Side-chain swaps in a nanobody against a HicB-like antitoxin

The target is a HicB-like antitoxin domain-containing protein from Bacillota, possibly just one domain of it: MNDNYTYPAIIDYNEEGFINIIFPDFDNAFTCVPKGEDYITAAQDVLALTINDIEESGSNLPEKTNVEKIEIRENQKIIYINVWMPYHRSQIKVVYVKKTLTIPTWIDELAKANNINFSATLVEAIKRKLSLR

The starting binder is a nanobody, numbered sequentially rather than by an antibody scheme: EVQLVESGGGLVQPGGSLRLSCAASGFTFRKYLMSWVRQAPGKGLEWIGRIDQVGRTNYNPSLQSLVTISRDNSKNTLYLQMNSLRAEDTATYYCARVNPKTLDYEYWGQGTTVTVSS

Backbone model:
Amino acid sequence: MNDNYTYPAIIDYNEEGFINIIFPDFDNAFTCVPKGEDYITAAQDVLALTINDIEESGSNLPEKTNVEKIEIRENQKIIYINVWMPYHRSQIKVVYVKKTLTIPTWIDELAKANNINFSATLVEAIKRKLSLR
Amino acid sequence: EVQLVESGGGLVQPGGSLRLSCAASGFTFRKYLMSWVRQAPGKGLEWIGRIDQVGRTNYNPSLQSLVTISRDNSKNTLYLQMNSLRAEDTATYYCARVNPKTLDYEYWGQGTTVTVSS
């Protein structure tokens, strides 16, 4: 398994009100968003799901299509979409570990008085520090 | 054989709510973008919305506040939640599998009828 994959995506503007995203190297990797919305995230989510399915089946991923051979119709463009699979794999199957930590007593007392969930807070802080979603 | 079977229709009072189900078989459900459409008596087809493989939804703007589409890939089932129903929502409701290249509906269910009446 690799950590990074990049594949071309066709961005299609032909449907009124929507942006359609199609990955020519995969049979059923496509999605859409309303015009004006973030289509990069949508493209990444579908690509990552498709890659994860192929990896779990034990199959090899397709080689990228040569973009020069892709027929582009009116109101279409090609962009490359990169996914970092460790993030996406972890969102599909969450496994928890236990950690033993030491914190100042005054922080512990305040956190308990305010019903702070230590585990959730730690996970969120690490995600923020790493710029994870 | 690809099969889509809608259920959950029936008679409902105005202002009521209803959840429709679509049971899918004969294909790998989780890999497909799915859609709900409806047809009122004597009218053409009206697109309700669609849901992709990761659960991202897109709706007909005129219905967006009234409907919610969801899927349960473990049960191979597509859902349509409808709220605040009116007489104009009386229709036969269909689920459809969407062709990823054309966005046309390549397989349809037989439909389930919703009647909104006092």
């Amino acid at each position: 398994m690799n950590d990074n994959y990049t594949y071309p995506a066709i961005i299609d503007y032909n449907e009124e009100g929507f942006i359609n995203i199609i990955f020519p190297d995969f049979d059923n990797a496509f999605t859409c968003v309303p015009k004006g919305e973030d289509y990069i995230t949508a493209a990444q989510d579908v690509l990552a799901l498709t890659i994860n399915d192929i990896e779990e089946s034990g199959s090899n991923l397709p080689e990228k299509t040569n973009v020069e051979k892709i027929e582009i119709r009116e109101n279409q463009k090609i962009i490359y979409i990169n996914v970092w699979m460790p993030y996406h794999r972890s969102q599909i199957k969450v496994v928890y570990v236990k950690k033993t930590l030491t914190i100042p007593t005054w922080i512990d007392e305040l956190a308990k008085a305010n019903n702070i969930n230590f585990s959730a807070t730690l996970v969120e802080a690490i995600k923020r520090k790493l710029s994870l979603r | 054989e690809v099969q889509l079977v809608e259920s959950g229709g029936g008679l409902v009072q105005p202002g009521g709510s209803l959840r429709l189900s679509c049971a899918a078989s004969g294909f790998t459900f989780r890999k497909y973008l799915m859609s709900w459409v409806r047809q009122a008596p004597g009218k053409g087809l009206e697109w309700i919305g669609r849901i992709d493989q990761v659960g991202r939804t897109n709706y007909n703007p005129s219905l967006q506040s009234l409907v919610t589409i969801s899927r349960d890939n473990s049960k191979n089932t597509l859902y349509l939640q409808m709220n605040s129903l009116r007489a104009e929502d009386t229709a036969t409701y269909y689920c459809a599998r969407v062709n990823p290249k054309t966005l046309d509906y390549e397989y349809w269910g037989q439909g389930t009828t919703v009647t909104v009446s006092s």

The site centres on the target's Phe30, Thr31 and Cys32 strand, flanked by a loop carrying Asn28 and a helix presenting Asp45, Val46, Leu49 and Asp53. All structures and changes in binding here are computed, not measured. Each variant is made from the best design so far, the working design, and compared with it; swaps carry forward only where stated.

N58E replaces a CDR2 asparagine that rests against target Phe18 and Cys32 and hydrogen-bonds to the latter's backbone. The swap leaves predicted affinity lower. Glutamate shifts toward target Val33 and Pro34 and lies near Glu37, which probably repels it.

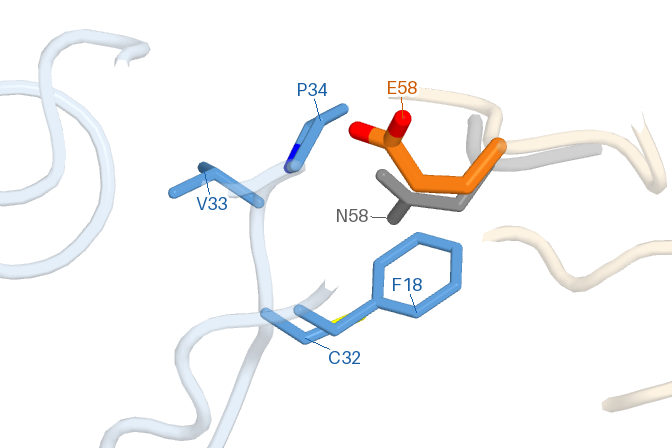
N58E, with the old side chain gray, the new one orange, and target Phe18, Cys32, Val33 and Pro34 blue. Throughout, dashed lines are the polar contacts of just the one model drawn; the text follows the consensus of the predictions, so the two can differ.

K31E and D52G change a CDR1 lysine grazing target Asn28 and Asp53, and a CDR2 aspartate hydrogen-bonded to target Thr31. Much of the predicted affinity is lost, and no reliable complex emerges. Either the missing bond or an acid near target Asp53 could be responsible.

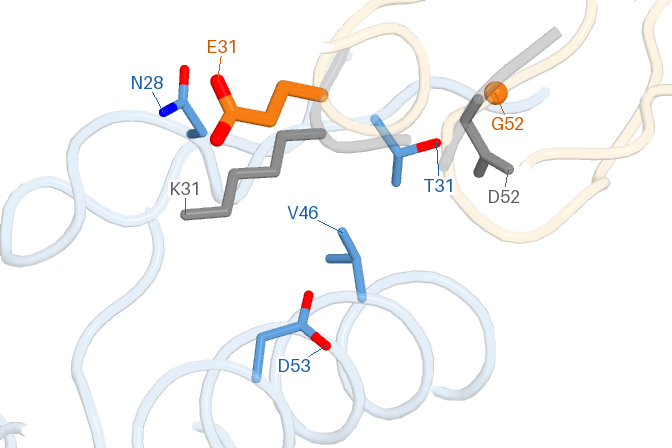
D52G and K31E beside target Asn28, Thr31 and Asp53.

K101R alters a CDR3 lysine that brushes target Phe26. The modelled complex is about as tight as the working design's. Arginine bonds to the backbone of target Pro24 while binder Asn58 loses its backbone bond, perhaps an even trade.

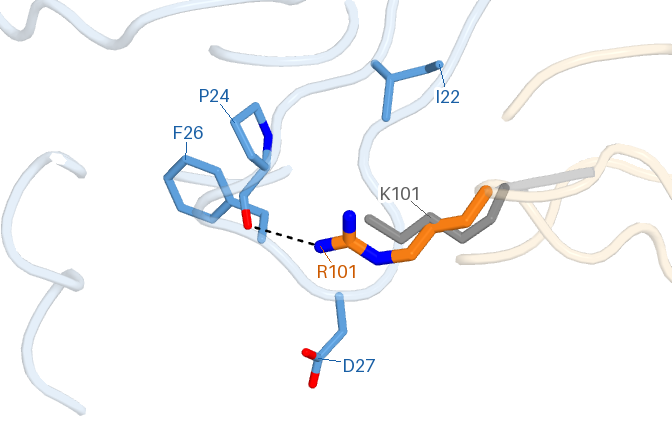
K101R beside target Pro24, Phe26 and Asp27.

N58F puts a ring in place of the asparagine against target Phe18 and Cys32. Predicted binding is worse. Phenylalanine covers target Cys32, Val33 and Pro34 but gives up Phe18 and the hydrogen bond, and neighbouring contacts rearrange. The small amide apparently fits better.

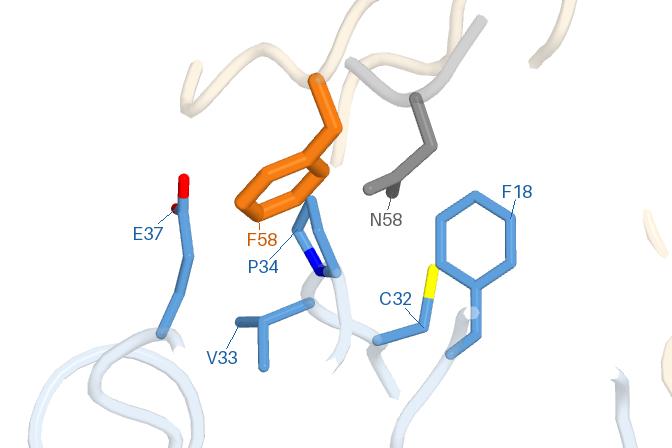
N58F beside target Phe18, Cys32, Val33 and Pro34.

R56S, N58Y and K101G remove a CDR2 salt bridge to target Asp45, the same asparagine, and the lysine near target Phe26. Together they sharply decrease computed affinity, leaving no dependable binding geometry. Losing two CDR2 attachments at once is a plausible cause.

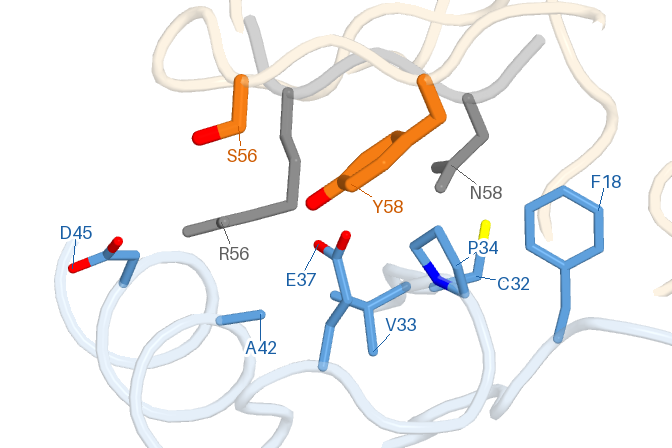
N58Y and R56S beside target Phe18, Cys32, Ala42 and Asp45.

D52V replaces only the aspartate bonded to target Thr31. Predicted affinity comes out lower. Valine touches target Phe30 and Thr31 but its side chain cannot hydrogen-bond, and binder Asn58 loses its bond too. Nonpolar contact seems a poor substitute here.

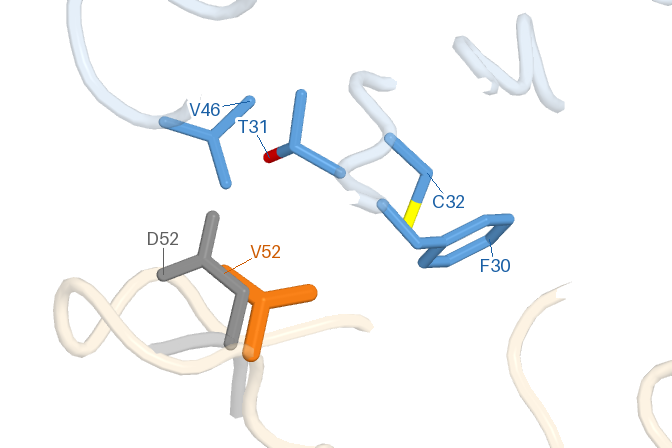
D52V beside target Phe30, Thr31 and Cys32.

L33M changes a CDR1 leucine lying against target Phe30. Affinity is gained in the prediction, and this becomes the working design. Methionine reaches target Phe30, Thr31 and Cys32, presumably because a longer, unbranched chain can follow the strand.

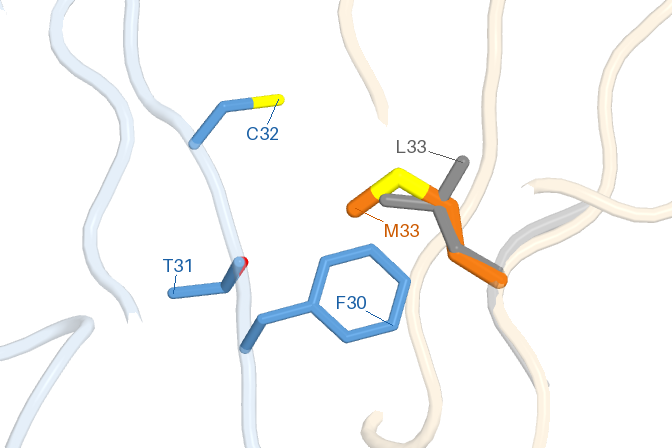
L33M beside target Phe30, Thr31 and Cys32.

R50S and D52S shorten two CDR2 residues, one salt-bridged to target Glu15 and touching Cys32, the other bonded to target Thr31. The variant is predicted to bind far less tightly and cannot be placed with confidence. Serines are probably too short to maintain these links.

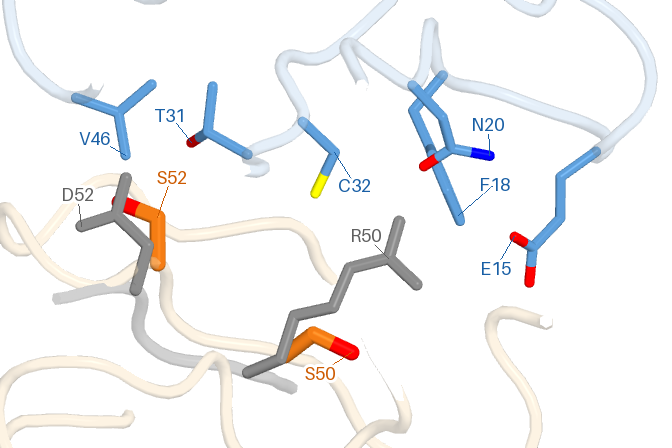
R50S and D52S beside target Glu15, Thr31 and Cys32.

K31Q and M33W replace the lysine skimming target Asn28 and Asp53, and the methionine along the strand. Computed binding is far worse, with no trustworthy arrangement to inspect. I suspect tryptophan is too bulky, though its effect is not isolated.

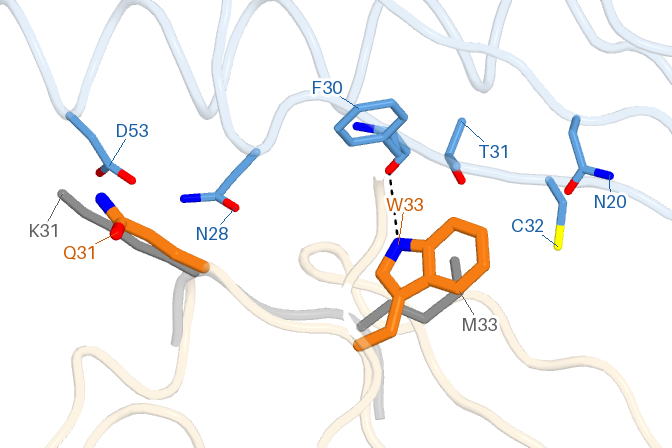
M33W and K31Q beside target Asn28, Phe30, Cys32 and Asp53.

Y59W and L103P change a CDR2 tyrosine just reaching target Phe18 and a CDR3 leucine against target Asn20 and Phe30. They hardly alter predicted affinity. Tryptophan stays peripheral and proline keeps only target Asn20, suggesting the leucine's other contact is dispensable.

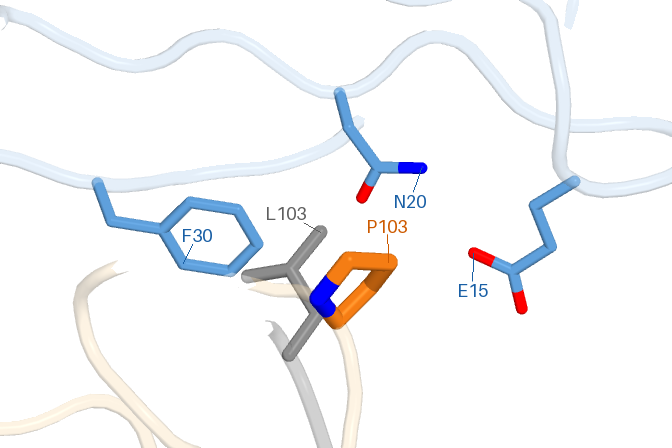
L103P beside target Asn20 and Phe30.

R56H and L103Q replace that leucine and the arginine that meets target Ala42 and Asp45 but lies near target Arg133. Modelled affinity stays about where it was. Glutamine retains target Phe30, while histidine hydrogen-bonds to target Asp45; that bond, with less charge repulsion, may compensate for the salt bridge.

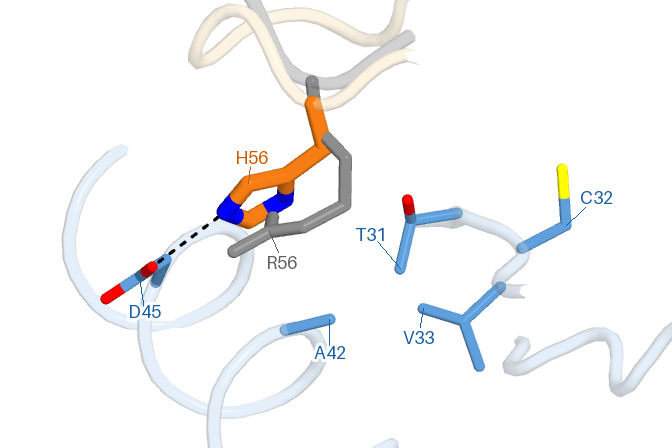
R56H beside target Ala42 and Asp45.

Q53I and V54A change a CDR2 glutamine bonded to the backbone of target Asn28 and a valine against target Asp45 and Leu49. Predicted affinity is gained, and both swaps are kept. Isoleucine meets target Val46, alanine only skims the helix, and binder Lys31 gains a backbone hydrogen bond with target Asn28. The smaller neighbour may let isoleucine settle onto the helix's nonpolar surface.

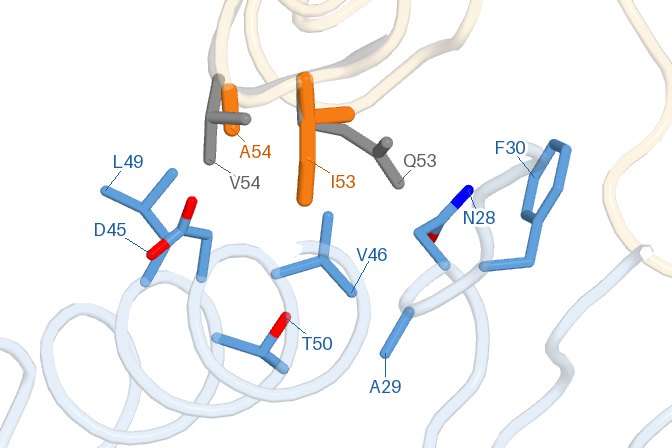
Q53I and V54A beside target Asn28, Val46 and Leu49.

K31H, I53Q and A54V replace the lysine now bonded to target Asn28 and reverse both helix-facing swaps. The modelled complex is less tight. Histidine bonds to target Asp53, valine regains its helix contacts, and glutamine trades target Val46 for backbone bonds to target Asn28 and Phe30. The reversal probably accounts for the loss, though histidine may contribute.

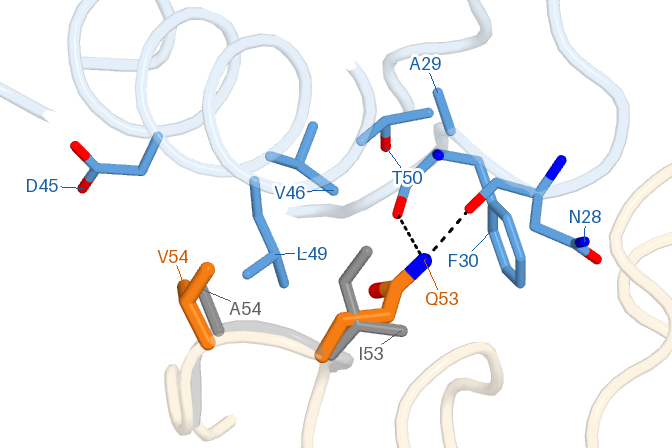
I53Q and A54V beside target Asn28, Phe30, Val46 and Leu49.

R30L, N99G and P100I remove a CDR1 salt bridge to target Asp53 and change two CDR3 residues, an asparagine grazing target Phe30 and a proline against target Asn28 and Phe30. Predicted binding is worse. Leucine finds no lasting partner, glycine remains marginal, and isoleucine shifts to target Asp27 and Asn28. Binder Lys31 takes over the salt bridge, apparently without making up the losses.

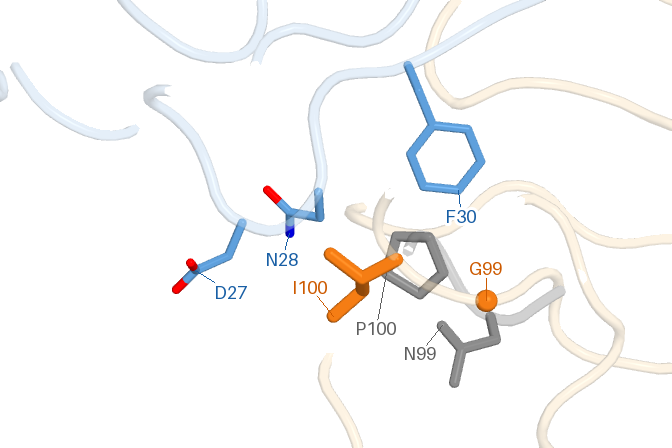
P100I and N99G beside target Asp27, Asn28 and Phe30.

A54G trims the alanine skimming target Asp45, Val46 and Leu49. Computed affinity is essentially unaltered. Glycine just reaches target Leu49, so the methyl group probably adds little. Binder Met33 also leaves target Cys32 without evident cost.

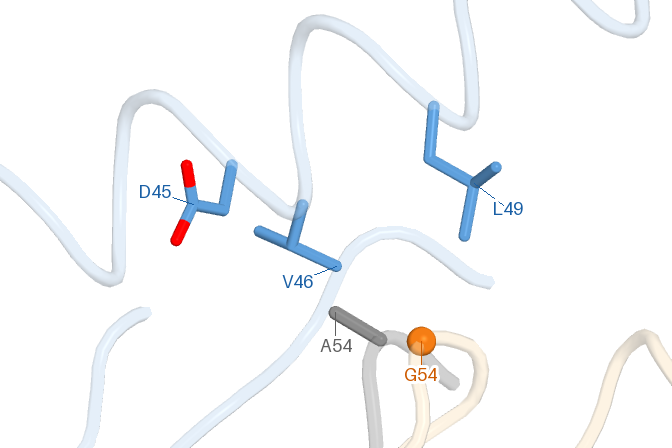
A54G beside target Asp45, Val46 and Leu49.

R30G and R56K replace the arginines paired with target Asp53 and Asp45. They leave predicted affinity lower. Glycine makes no stable contact, and lysine turns to pair with target Glu37. Losing both links to the helix's acids is the likely cost.

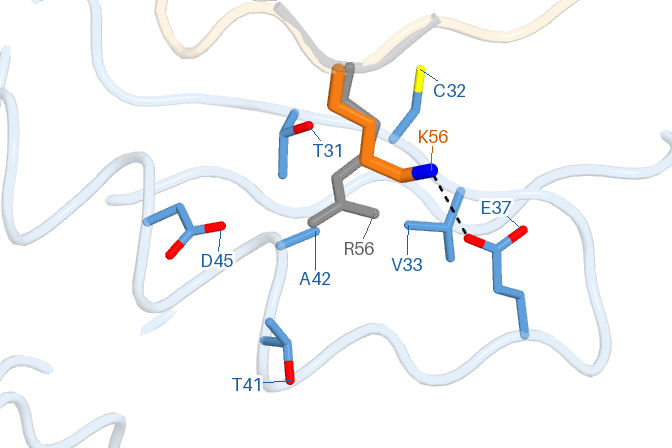
R56K beside target Val33, Glu37, Ala42 and Asp45.

A54K and V98E put charges in place of the helix-facing alanine and a CDR3 valine against target Phe30. A great deal of predicted affinity is lost. Lysine lies along target Asp45 and Leu49, while glutamate scarcely reaches target Phe30. Crowding at the helix or a charge beside the aromatic ring could each hurt.

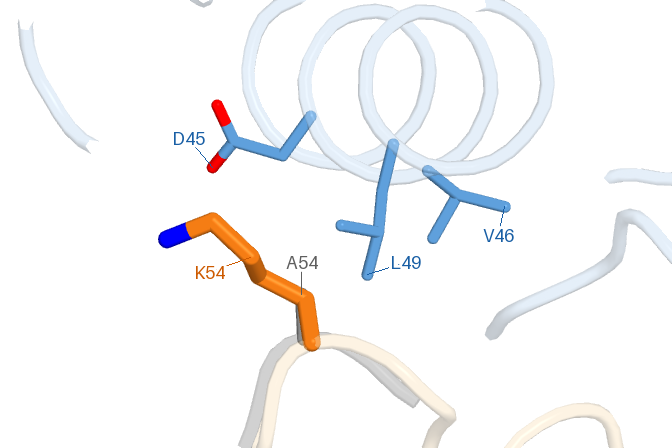
A54K beside target Asp45, Val46 and Leu49.

F29L, I53Q and P100A change a CDR1 phenylalanine with no lasting target contact, the isoleucine on target Val46, and the proline against target Asn28 and Phe30. The variant is predicted to bind more tightly and becomes the working design. Leucine stays off the target and alanine keeps target Asn28. This time glutamine holds target Val46 and hydrogen-bonds to Thr50, while binder Lys31, Tyr32 and Asn58 gain contacts. The loops may have resettled, but no single swap can take the credit.

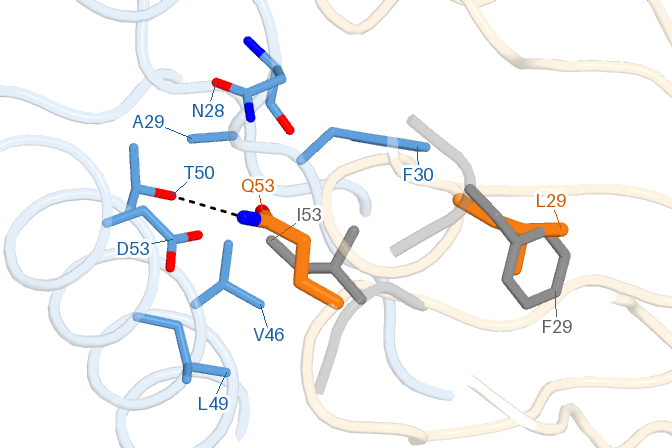
I53Q and F29L beside target Val46, Thr50 and Asp53.

The best design overall, confidently modelled and predicted to bind far better than the start, carries F29L, L33M, V54A and P100A: EVQLVESGGGLVQPGGSLRLSCAASGFTLRKYMMSWVRQAPGKGLEWIGRIDQAGRTNYNPSLQSLVTISRDNSKNTLYLQMNSLRAEDTATYYCARVNAKTLDYEYWGQGTTVTVSS

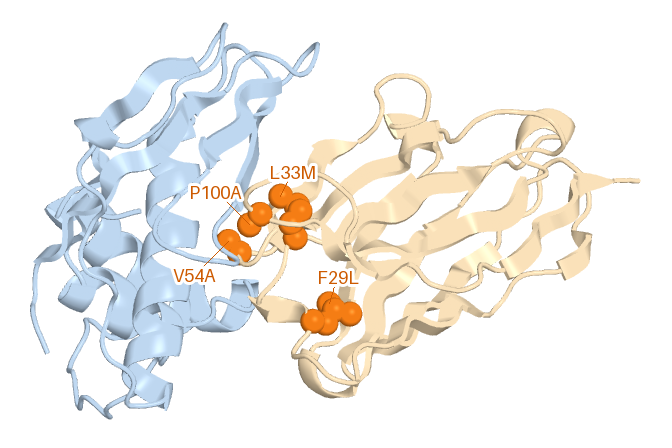
The final complex, with the target pale blue, the binder pale orange and side chains that differ from the start as orange spheres.

The predictions favor a binder that covers target Phe30 with moderately sized nonpolar side chains, notably Val98 and Met33, the only swap shown to help alone. Around them they favor keeping binder Asp52 and Asn58 for hydrogen bonds to the strand, and Arg30, Arg50 and Arg56 opposite target Asp53, Glu15 and Asp45, although histidine appears tolerable at 56. At the helix, they favor a small residue at binder position 54 beside a residue 53 that reaches target Val46. Binder positions 59, 101 and 103 look more forgiving. The changes to avoid are an acid or ring at 58 and loss of the aspartate at 52, and, less certainly because they came in combinations, great bulk at 33, charges at 54 and 98, and leaving the target's acids unpartnered.